User: My starting design is a minibinder against a helix-turn-helix domain protein from Pseudomonadota. How does it sit?

Target: MHHDAIDVAERAILSYLEQRPASADTAEGIHHHWIAWEGLPEHIGITEGALARLRDAGKVEAVHLGHRTIWRLSRQAKGSATTMTDDQ

Starting design: SAETMIIHHVFDLPSGRKVLQILTAPEGATEEELEEAPVEFQYRDRSGRERTRRVRLRRLSPRVRALILESLDNEEGDDRLEAYLDENLQ

Co-folded model of the target and the binder:
């Protein structure tokens, strides 16, 4: 149930970052500005779950901006896009 | 090493206009350092002309600066900034 929605959010976040690799935002900003929730809004927890999975996969990272947590494309992913394996 | 981060917010205003807000800040910026951050607004004015306005947060009124920063924190802040932009951009 949450897995399908989290998969959708993951793909939307990655698609957004593919077009704008220098972009960064809070989970709230990503939830409202990066993801098209076609129909009714989803819970912020889905976006937070997607970000956590992307972080665990090494694709995004969390950094601090003042008191806020900001998510962005991982420096590893930016600097080695051509070395990513074909299955991930 | 610190990288530049770019926060893009697209506002679909109730009037039907769109505003692209771009906030640029170095990684790890403190709250004080955020006041030096440039914010840019790209929009079409009421006459249909493309406009770009760029300013550092510290140059904005404390109210407007707070609206921009609060929009990062929650939906209510995002909504308040959207309403402000709809009312105040020519």
């Amino acid at each position: 149930m949450h897995h399908d929605a989290i998969d959708v959010a993951e793909r939307a976040i990655l698609s957004y970052l593919e077009q704008r690799p220098a972009s960064a935002d809070t989970a709230e900003g990503i939830h409202h500005h990066w993801i098209a929730w076609e129909g009714l809004p989803e819970h912020i927890g889905i976006t937070e779950g997607a970000l956590a999975r992307l972080r665990d996969a090494g694709k995004v990272e969390a950094v601090h901006l003042g008191h806020r947590t900001i998510w962005r494309l991982s420096r590893q992913a930016k600097g080695s896009a051509t070395t990513m394996t074909d299955d991930q | 090493s610190a990288e530049t981060m770019i926060i893009h917010h697209v506002f679909d205003l109730p009037s039907g206009r769109k505003v692209l807000q771009i906030l640029t800040a170095p990684e790890g910026a403190t709250e004080e350092e955020l006041e030096e951050a440039p914010v840019e607004f790209q929009y079409r004015d009421r006459s249909g002309r493309e406009r770009t306005r760029r300013v550092r947060l510290r140059r904005l009124s404390p109210r407007v600066r707070a609206l921009i920063l609060e929009s990062l924190d929650n939906e209510e802040g995002d909504d308040r900034l959207e309403a402000y932009l709809d009312e105040n951009l020519q």

Expert: The binder's first strand lies along a target loop, with I6 making backbone hydrogen bonds to target A22 and A24. Binder M5 rests against target A24, V63, L65 and I70, while binder H9 hydrogen-bonds to target D25 and leans on H33. Binder residues 27 to 31 follow the target from V63 to R68, and binder E3, E27, E31 and D73 form salt bridges with target arginines. All structures and outcomes here are computed predictions, untested by experiment.

User: Is binding up, down or flat after H to E at positions 8 and 9 of the binder?

Expert: Predicted binding is far down. Binder H8 lay against target R20 and binder H9 bonded to target D25, but this design has no reliable placement. A carboxylate at position 9 plausibly repels that aspartate. The starting design remains the running best.

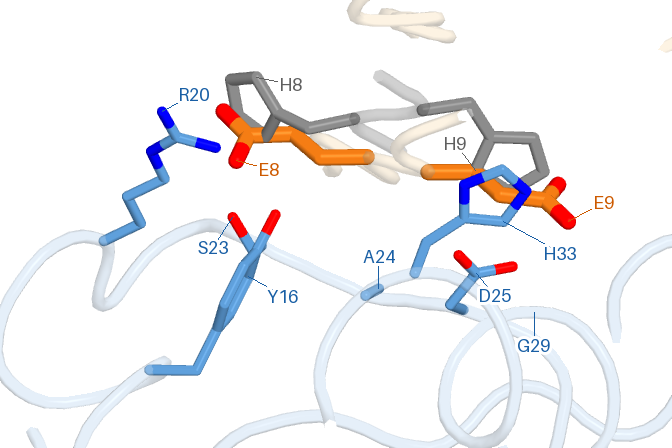
H to E at positions 8 and 9, overlaid on the earlier pose, with old side chains gray, new ones orange and target residues, including R20, D25 and H33, blue. In every panel, a dashed line is a polar contact in that particular model; some don't hold up in repeat predictions, and the text doesn't count them.

User: Characterise the effect of P to K at position 26 with V to A at position 55.

Expert: Modelled binding improves, making this the running best. Position 26 only grazes target L65 before and after, and position 55 has no lasting contact. Elsewhere, binder H9 gains a hydrogen bond to target H33, and binder E31 settles against target H67, suggesting an indirect adjustment of the fit.

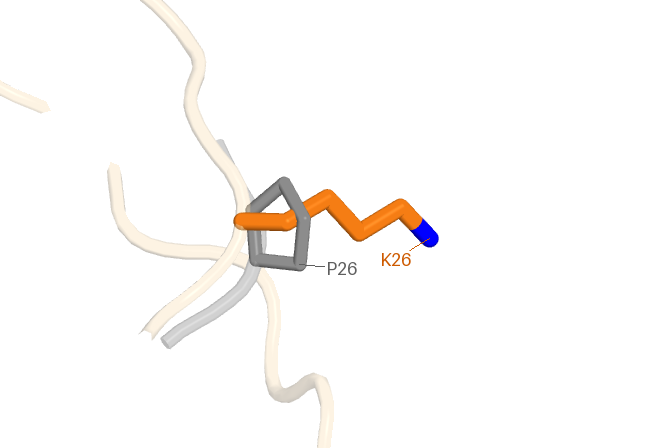
P to K at position 26, with no target residue close enough to show.

User: Are H to Y at position 9 and E to D at position 27 likely to hurt?

Expert: Yes, they are predicted to hurt badly. Binder H9 bonded to target D25 and H33, and binder E27 paired with target R72; now no dependable pose emerges. Tyrosine may be too bulky, or aspartate too short.

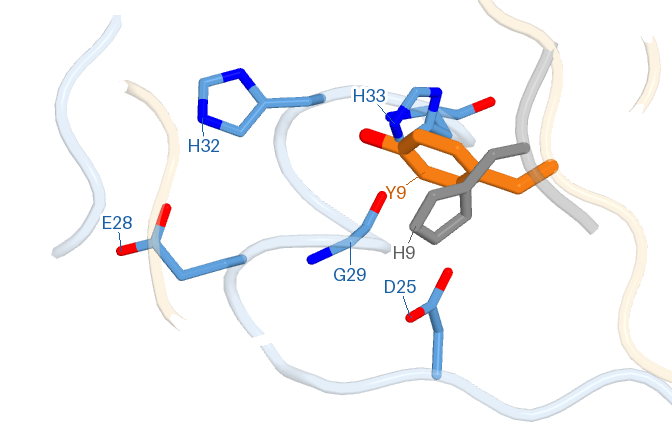
H to Y at position 9, overlaid on the earlier pose near target D25 and H33.

User: Would A to V at position 25 with D to E at position 73 disrupt binding?

Expert: Yes, severe disruption is predicted. Binder A25 touched target L65 and binder D73 formed a salt bridge with target R68, but this design cannot be placed with confidence. Both replacements add just a little size, so space may be tight at either site.

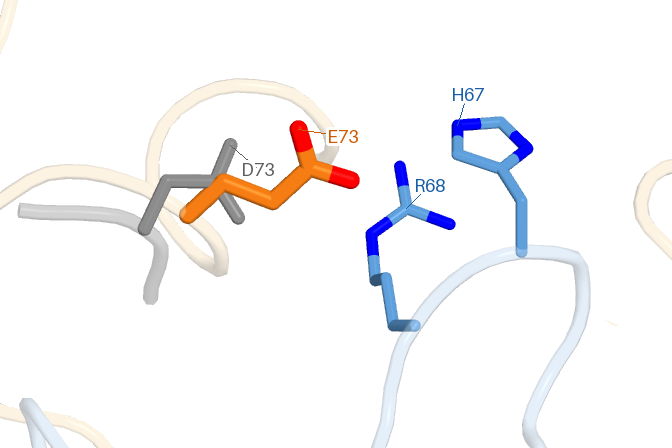
D to E at position 73, beside target H67 and R68.

User: Assess whether F to H at position 11 with A to W at position 25 gains or loses affinity.

Expert: It is expected to lose a great deal. Binder F11 rested on target H33, which the new histidine only brushes. Binder W25 extends beyond target L65 to A24 and I70, while binder M5 loses target L65 and I70, and binder V10 loses its backbone bond to target H33. The tryptophan may be crowding out the methionine.

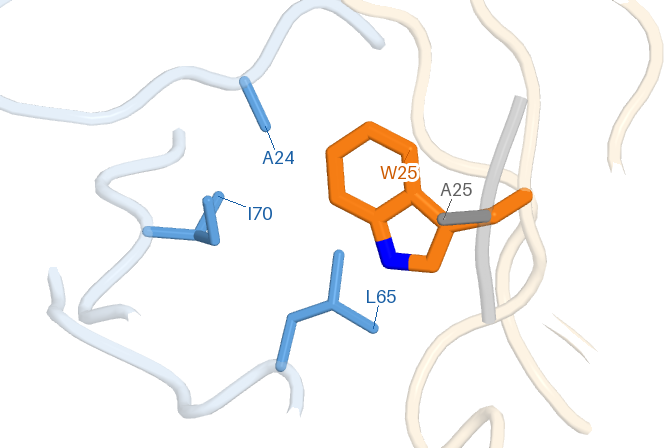
A to W at position 25, with target A24, L65 and I70.

User: Up, down or flat for H to Q at position 9 with F to N at position 11?

Expert: Sharply down in the prediction, with no trustworthy pose. Both original rings lay against target H33, and small amides may be poor substitutes for those flat surfaces.

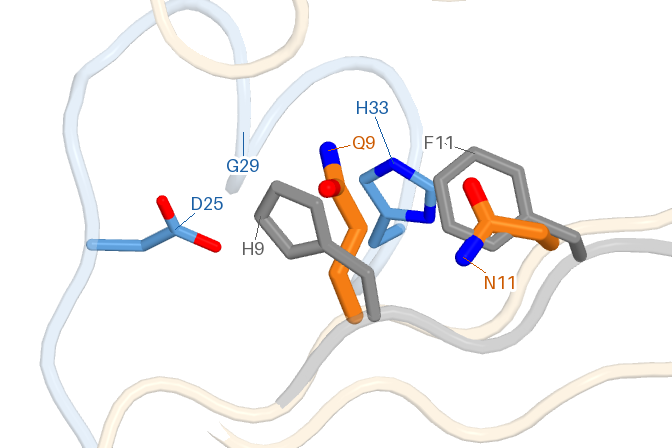
H to Q at position 9 and F to N at position 11, overlaid on the earlier pose near target D25 and H33.

User: Describe the outcome of E to A at position 27 with N to D at position 74.

Expert: Computed binding is greatly impaired, and the pose is uncertain. Alanine cannot keep binder E27's salt bridge to target R72. Binder N74 skimmed target E28, so aspartate there might add repulsion.

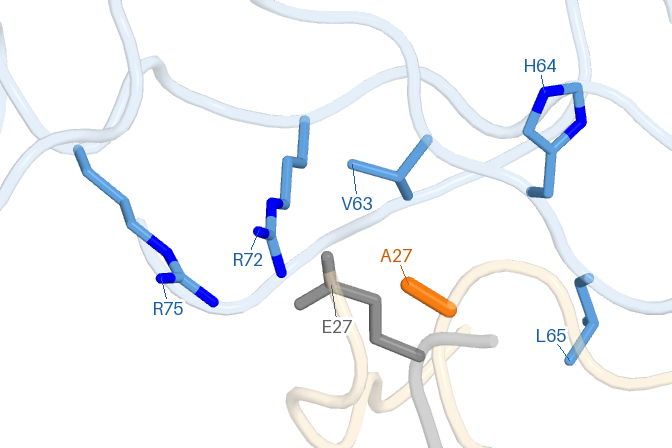
E to A at position 27, overlaid on the earlier pose near target V63, R72 and R75.

User: Is H to Q at position 8 likely to hurt the interaction?

Expert: No, it is predicted to help, and this design becomes the running best. Like the histidine, glutamine only brushes target Y16, R20, D25 and H33. Nearby, binder I6 regains its backbone bond to target A22 and packs against it. A flexible, neutral side chain may let the strand seat better.

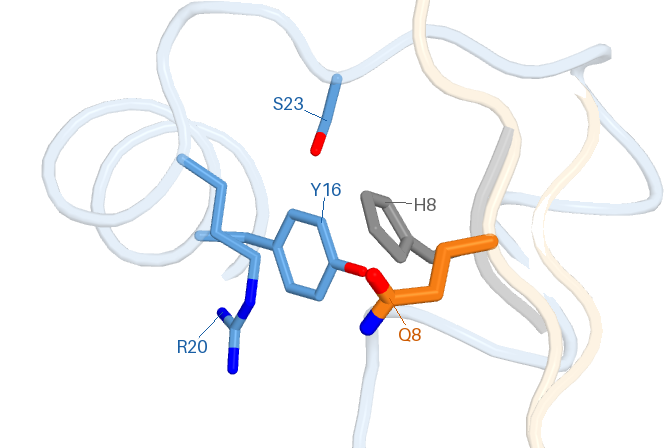
H to Q at position 8, with target Y16, R20 and S23.

User: Would M to W at position 5 with H to F at position 9 disrupt binding?

Expert: Yes, modelled binding suffers heavily, with no clear placement. Binder M5 nestled among target A24, V63, I70 and R72, where tryptophan may not fit. Phenylalanine keeps a ring but cannot make binder H9's hydrogen bonds.

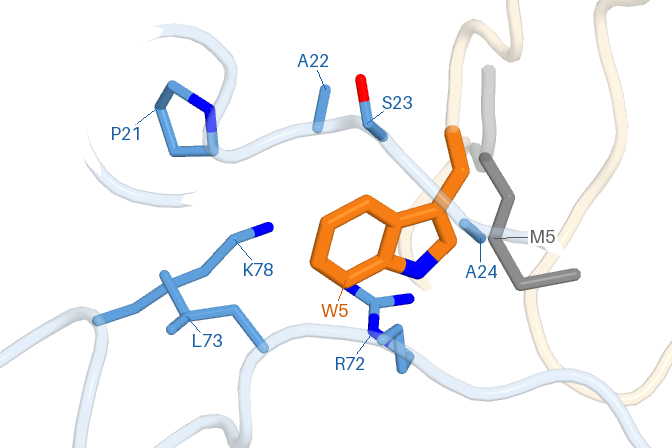
M to W at position 5, overlaid on the earlier pose near target A24 and R72.

User: Does A to Y at position 29 with L to Q at position 69 gain or lose affinity?

Expert: A large loss is expected, and no reliable pose appears. Binder A29 and L69 bonded through their backbones to target G66 and R68 respectively, so those contacts alone do not explain why new side chains matter.

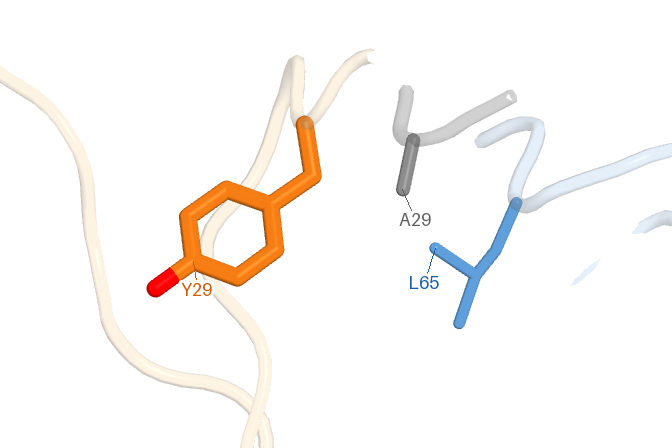
A to Y at position 29, beside target L65.

User: Which way does binding go with E to Y at position 31 and L to M at position 34?

Expert: Far down, as computed. Binder E31 lay against target G66 and H67 and hydrogen-bonded to the latter's backbone and side chain, whereas tyrosine holds no steady contact. Binder M34 keeps leucine's contact with target L65, making position 31 the likelier cause. Binder E75 also sits close to the like-charged target E28.

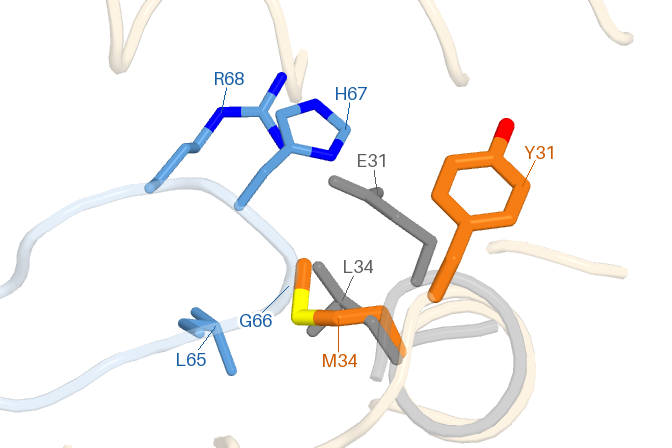
E to Y at position 31 and L to M at position 34, with target L65 through R68.

User: Characterise I to E at position 6 with V to Y at position 10.

Expert: Predicted binding is impaired. Position 6 keeps its backbone bond to target A24 but loses both bonding and packing with A22, and binder E3 loses a salt bridge to target K78. Binder Y10 makes a backbone bond to target H33, which valine only grazed, apparently too little to compensate.

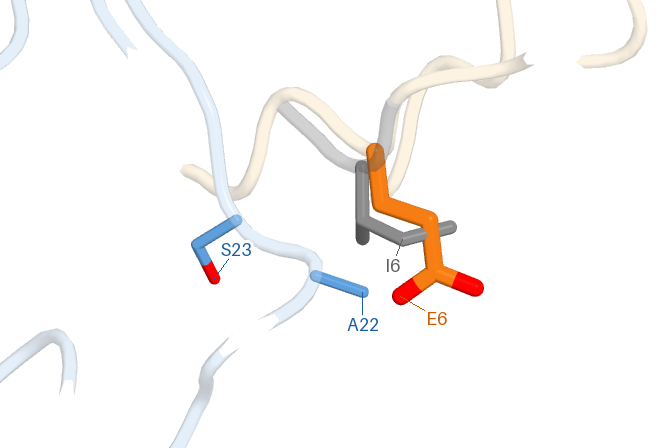
I to E at position 6, beside target A22 and S23.

User: Are E to Q at position 70 and E to S at position 75 likely to hurt?

Expert: Yes, considerably, according to the prediction. Position 70 goes from no stable contact to brushing target R68, and position 75 still touches target H32. Farther off, the first strand gains some contacts, but binder E3 loses its salt bridges to target R72 and K78, and binder M5 leaves target A24. The binder may shift, though the local contacts do not explain why.

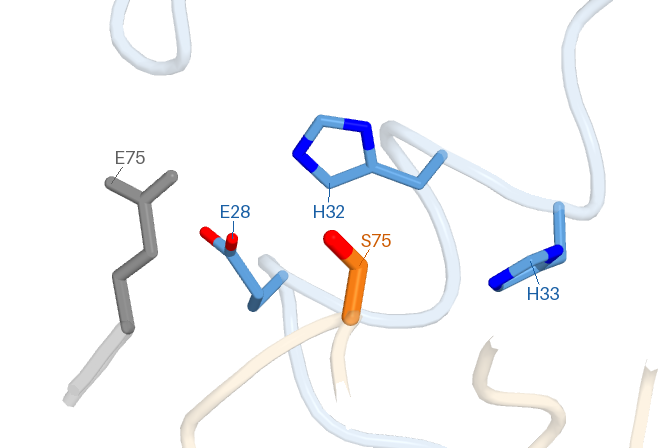
E to S at position 75 near target E28, H32 and H33, with the old binder overlaid on the new pose.

User: Would A to M at position 25 with E to L at position 31 disrupt binding?

Expert: Yes, major disruption is expected, with no convincing pose. Leucine cannot reproduce binder E31's hydrogen bonds to target H67, and methionine may crowd the spot where alanine met target L65.

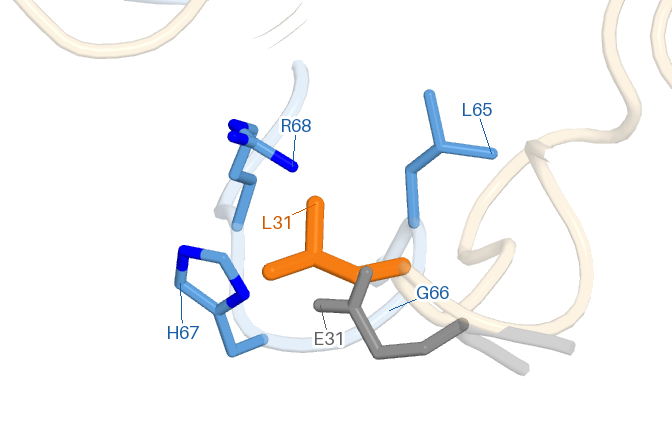
E to L at position 31, overlaid on the earlier pose near target G66 and H67.

User: Assess S to D at position 47: a gain or a loss of affinity?

Expert: Likely neither; predicted affinity holds. Neither residue steadily contacts the target from this loop, which may be why the charge is tolerated. The replacement is not carried forward.

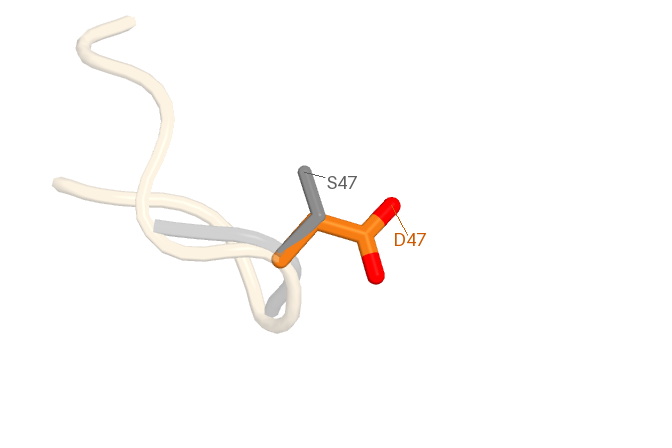
S to D at position 47, with no target residue within drawing range.

User: Up, down or flat after I to T at position 6 and H to Q at position 9?

Expert: Modelled binding is steeply down. Binder T6 keeps both backbone bonds but trades packing against target A22 for another hydrogen bond. Binder Q9 still bonds to target D25 and touches target H33, but loses the hydrogen bond to H33. Either change could be responsible.

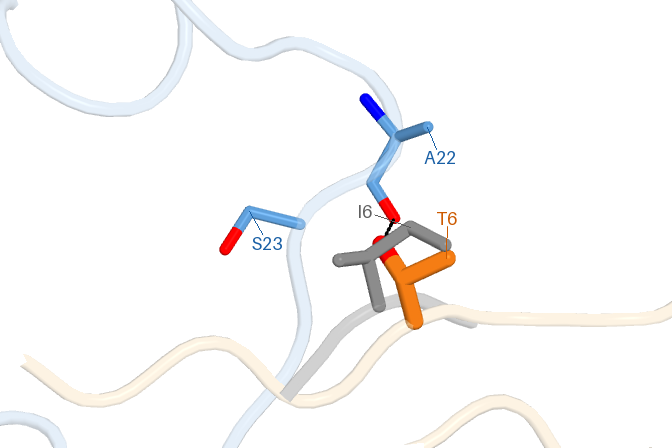
I to T at position 6, with target A22 and S23.

User: What is the binding outcome of A to S at position 29?

Expert: Essentially unchanged in the prediction, so the running best keeps alanine. The bond to target G66 persists, presumably because it joins two backbones and serine is small enough to leave it undisturbed.

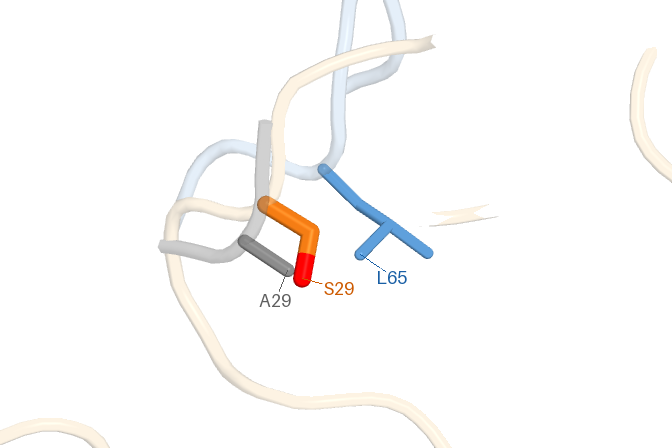
A to S at position 29, near target L65.

User: Are L to I at position 20 and V to L at position 64 likely to hurt?

Expert: No, they are expected to help, and this design becomes the running best. Neither binder position steadily contacts the target before or after, so the contacts offer no explanation. Altered packing within the binder is one possibility.

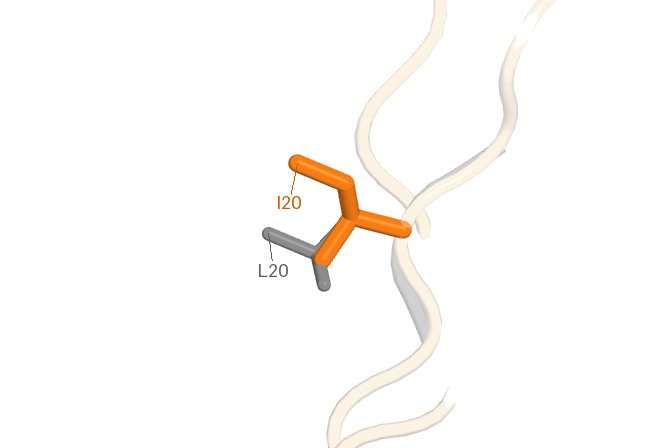
L to I at position 20, with no target residue near enough to draw.

User: Which design is best overall, and what does this target want from a binder?

Expert: The best combines H to Q at position 8, L to I at position 20, P to K at position 26, V to A at position 55 and V to L at position 64. It is predicted to bind far better than the start, with a confidently modelled interface.

Final design: SAETMIIQHVFDLPSGRKVIQILTAKEGATEEELEEAPVEFQYRDRSGRERTRRARLRRLSPRLRALILESLDNEEGDDRLEAYLDENLQ

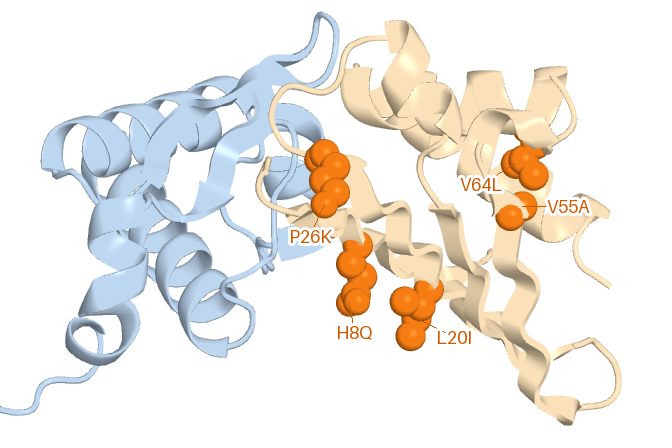
The whole final complex, with the target pale blue, the binder pale orange and side chains that differ from the start as orange spheres.

The predictions favor preserving the main contacts and adjusting positions at or beyond the interface's edge, as with glutamine at position 8. In the binder's first strand, they favor flexible, hydrophobic M5 against target A24, V63 and I70, nonpolar I6 against target A22, H9 hydrogen-bonding to target D25 and H33, and aromatic F11 on that same histidine. Farther along, they favor small residues at binder positions 25 and 29, E31 bonding to target H67, and acidic E3, E27 and D73 facing the target's basic side chains. Backbone bonds from binder positions 6, 28 and 29 complete the fit.

They disfavor designs that add bulk at binder positions 5, 25 or 29, replace H9, or remove the acids at positions 27, 31, 70 and 75. Those losses all come from paired replacements, so individual blame is an inference, best supported where it recurs, at positions 9, 25, 27 and 31.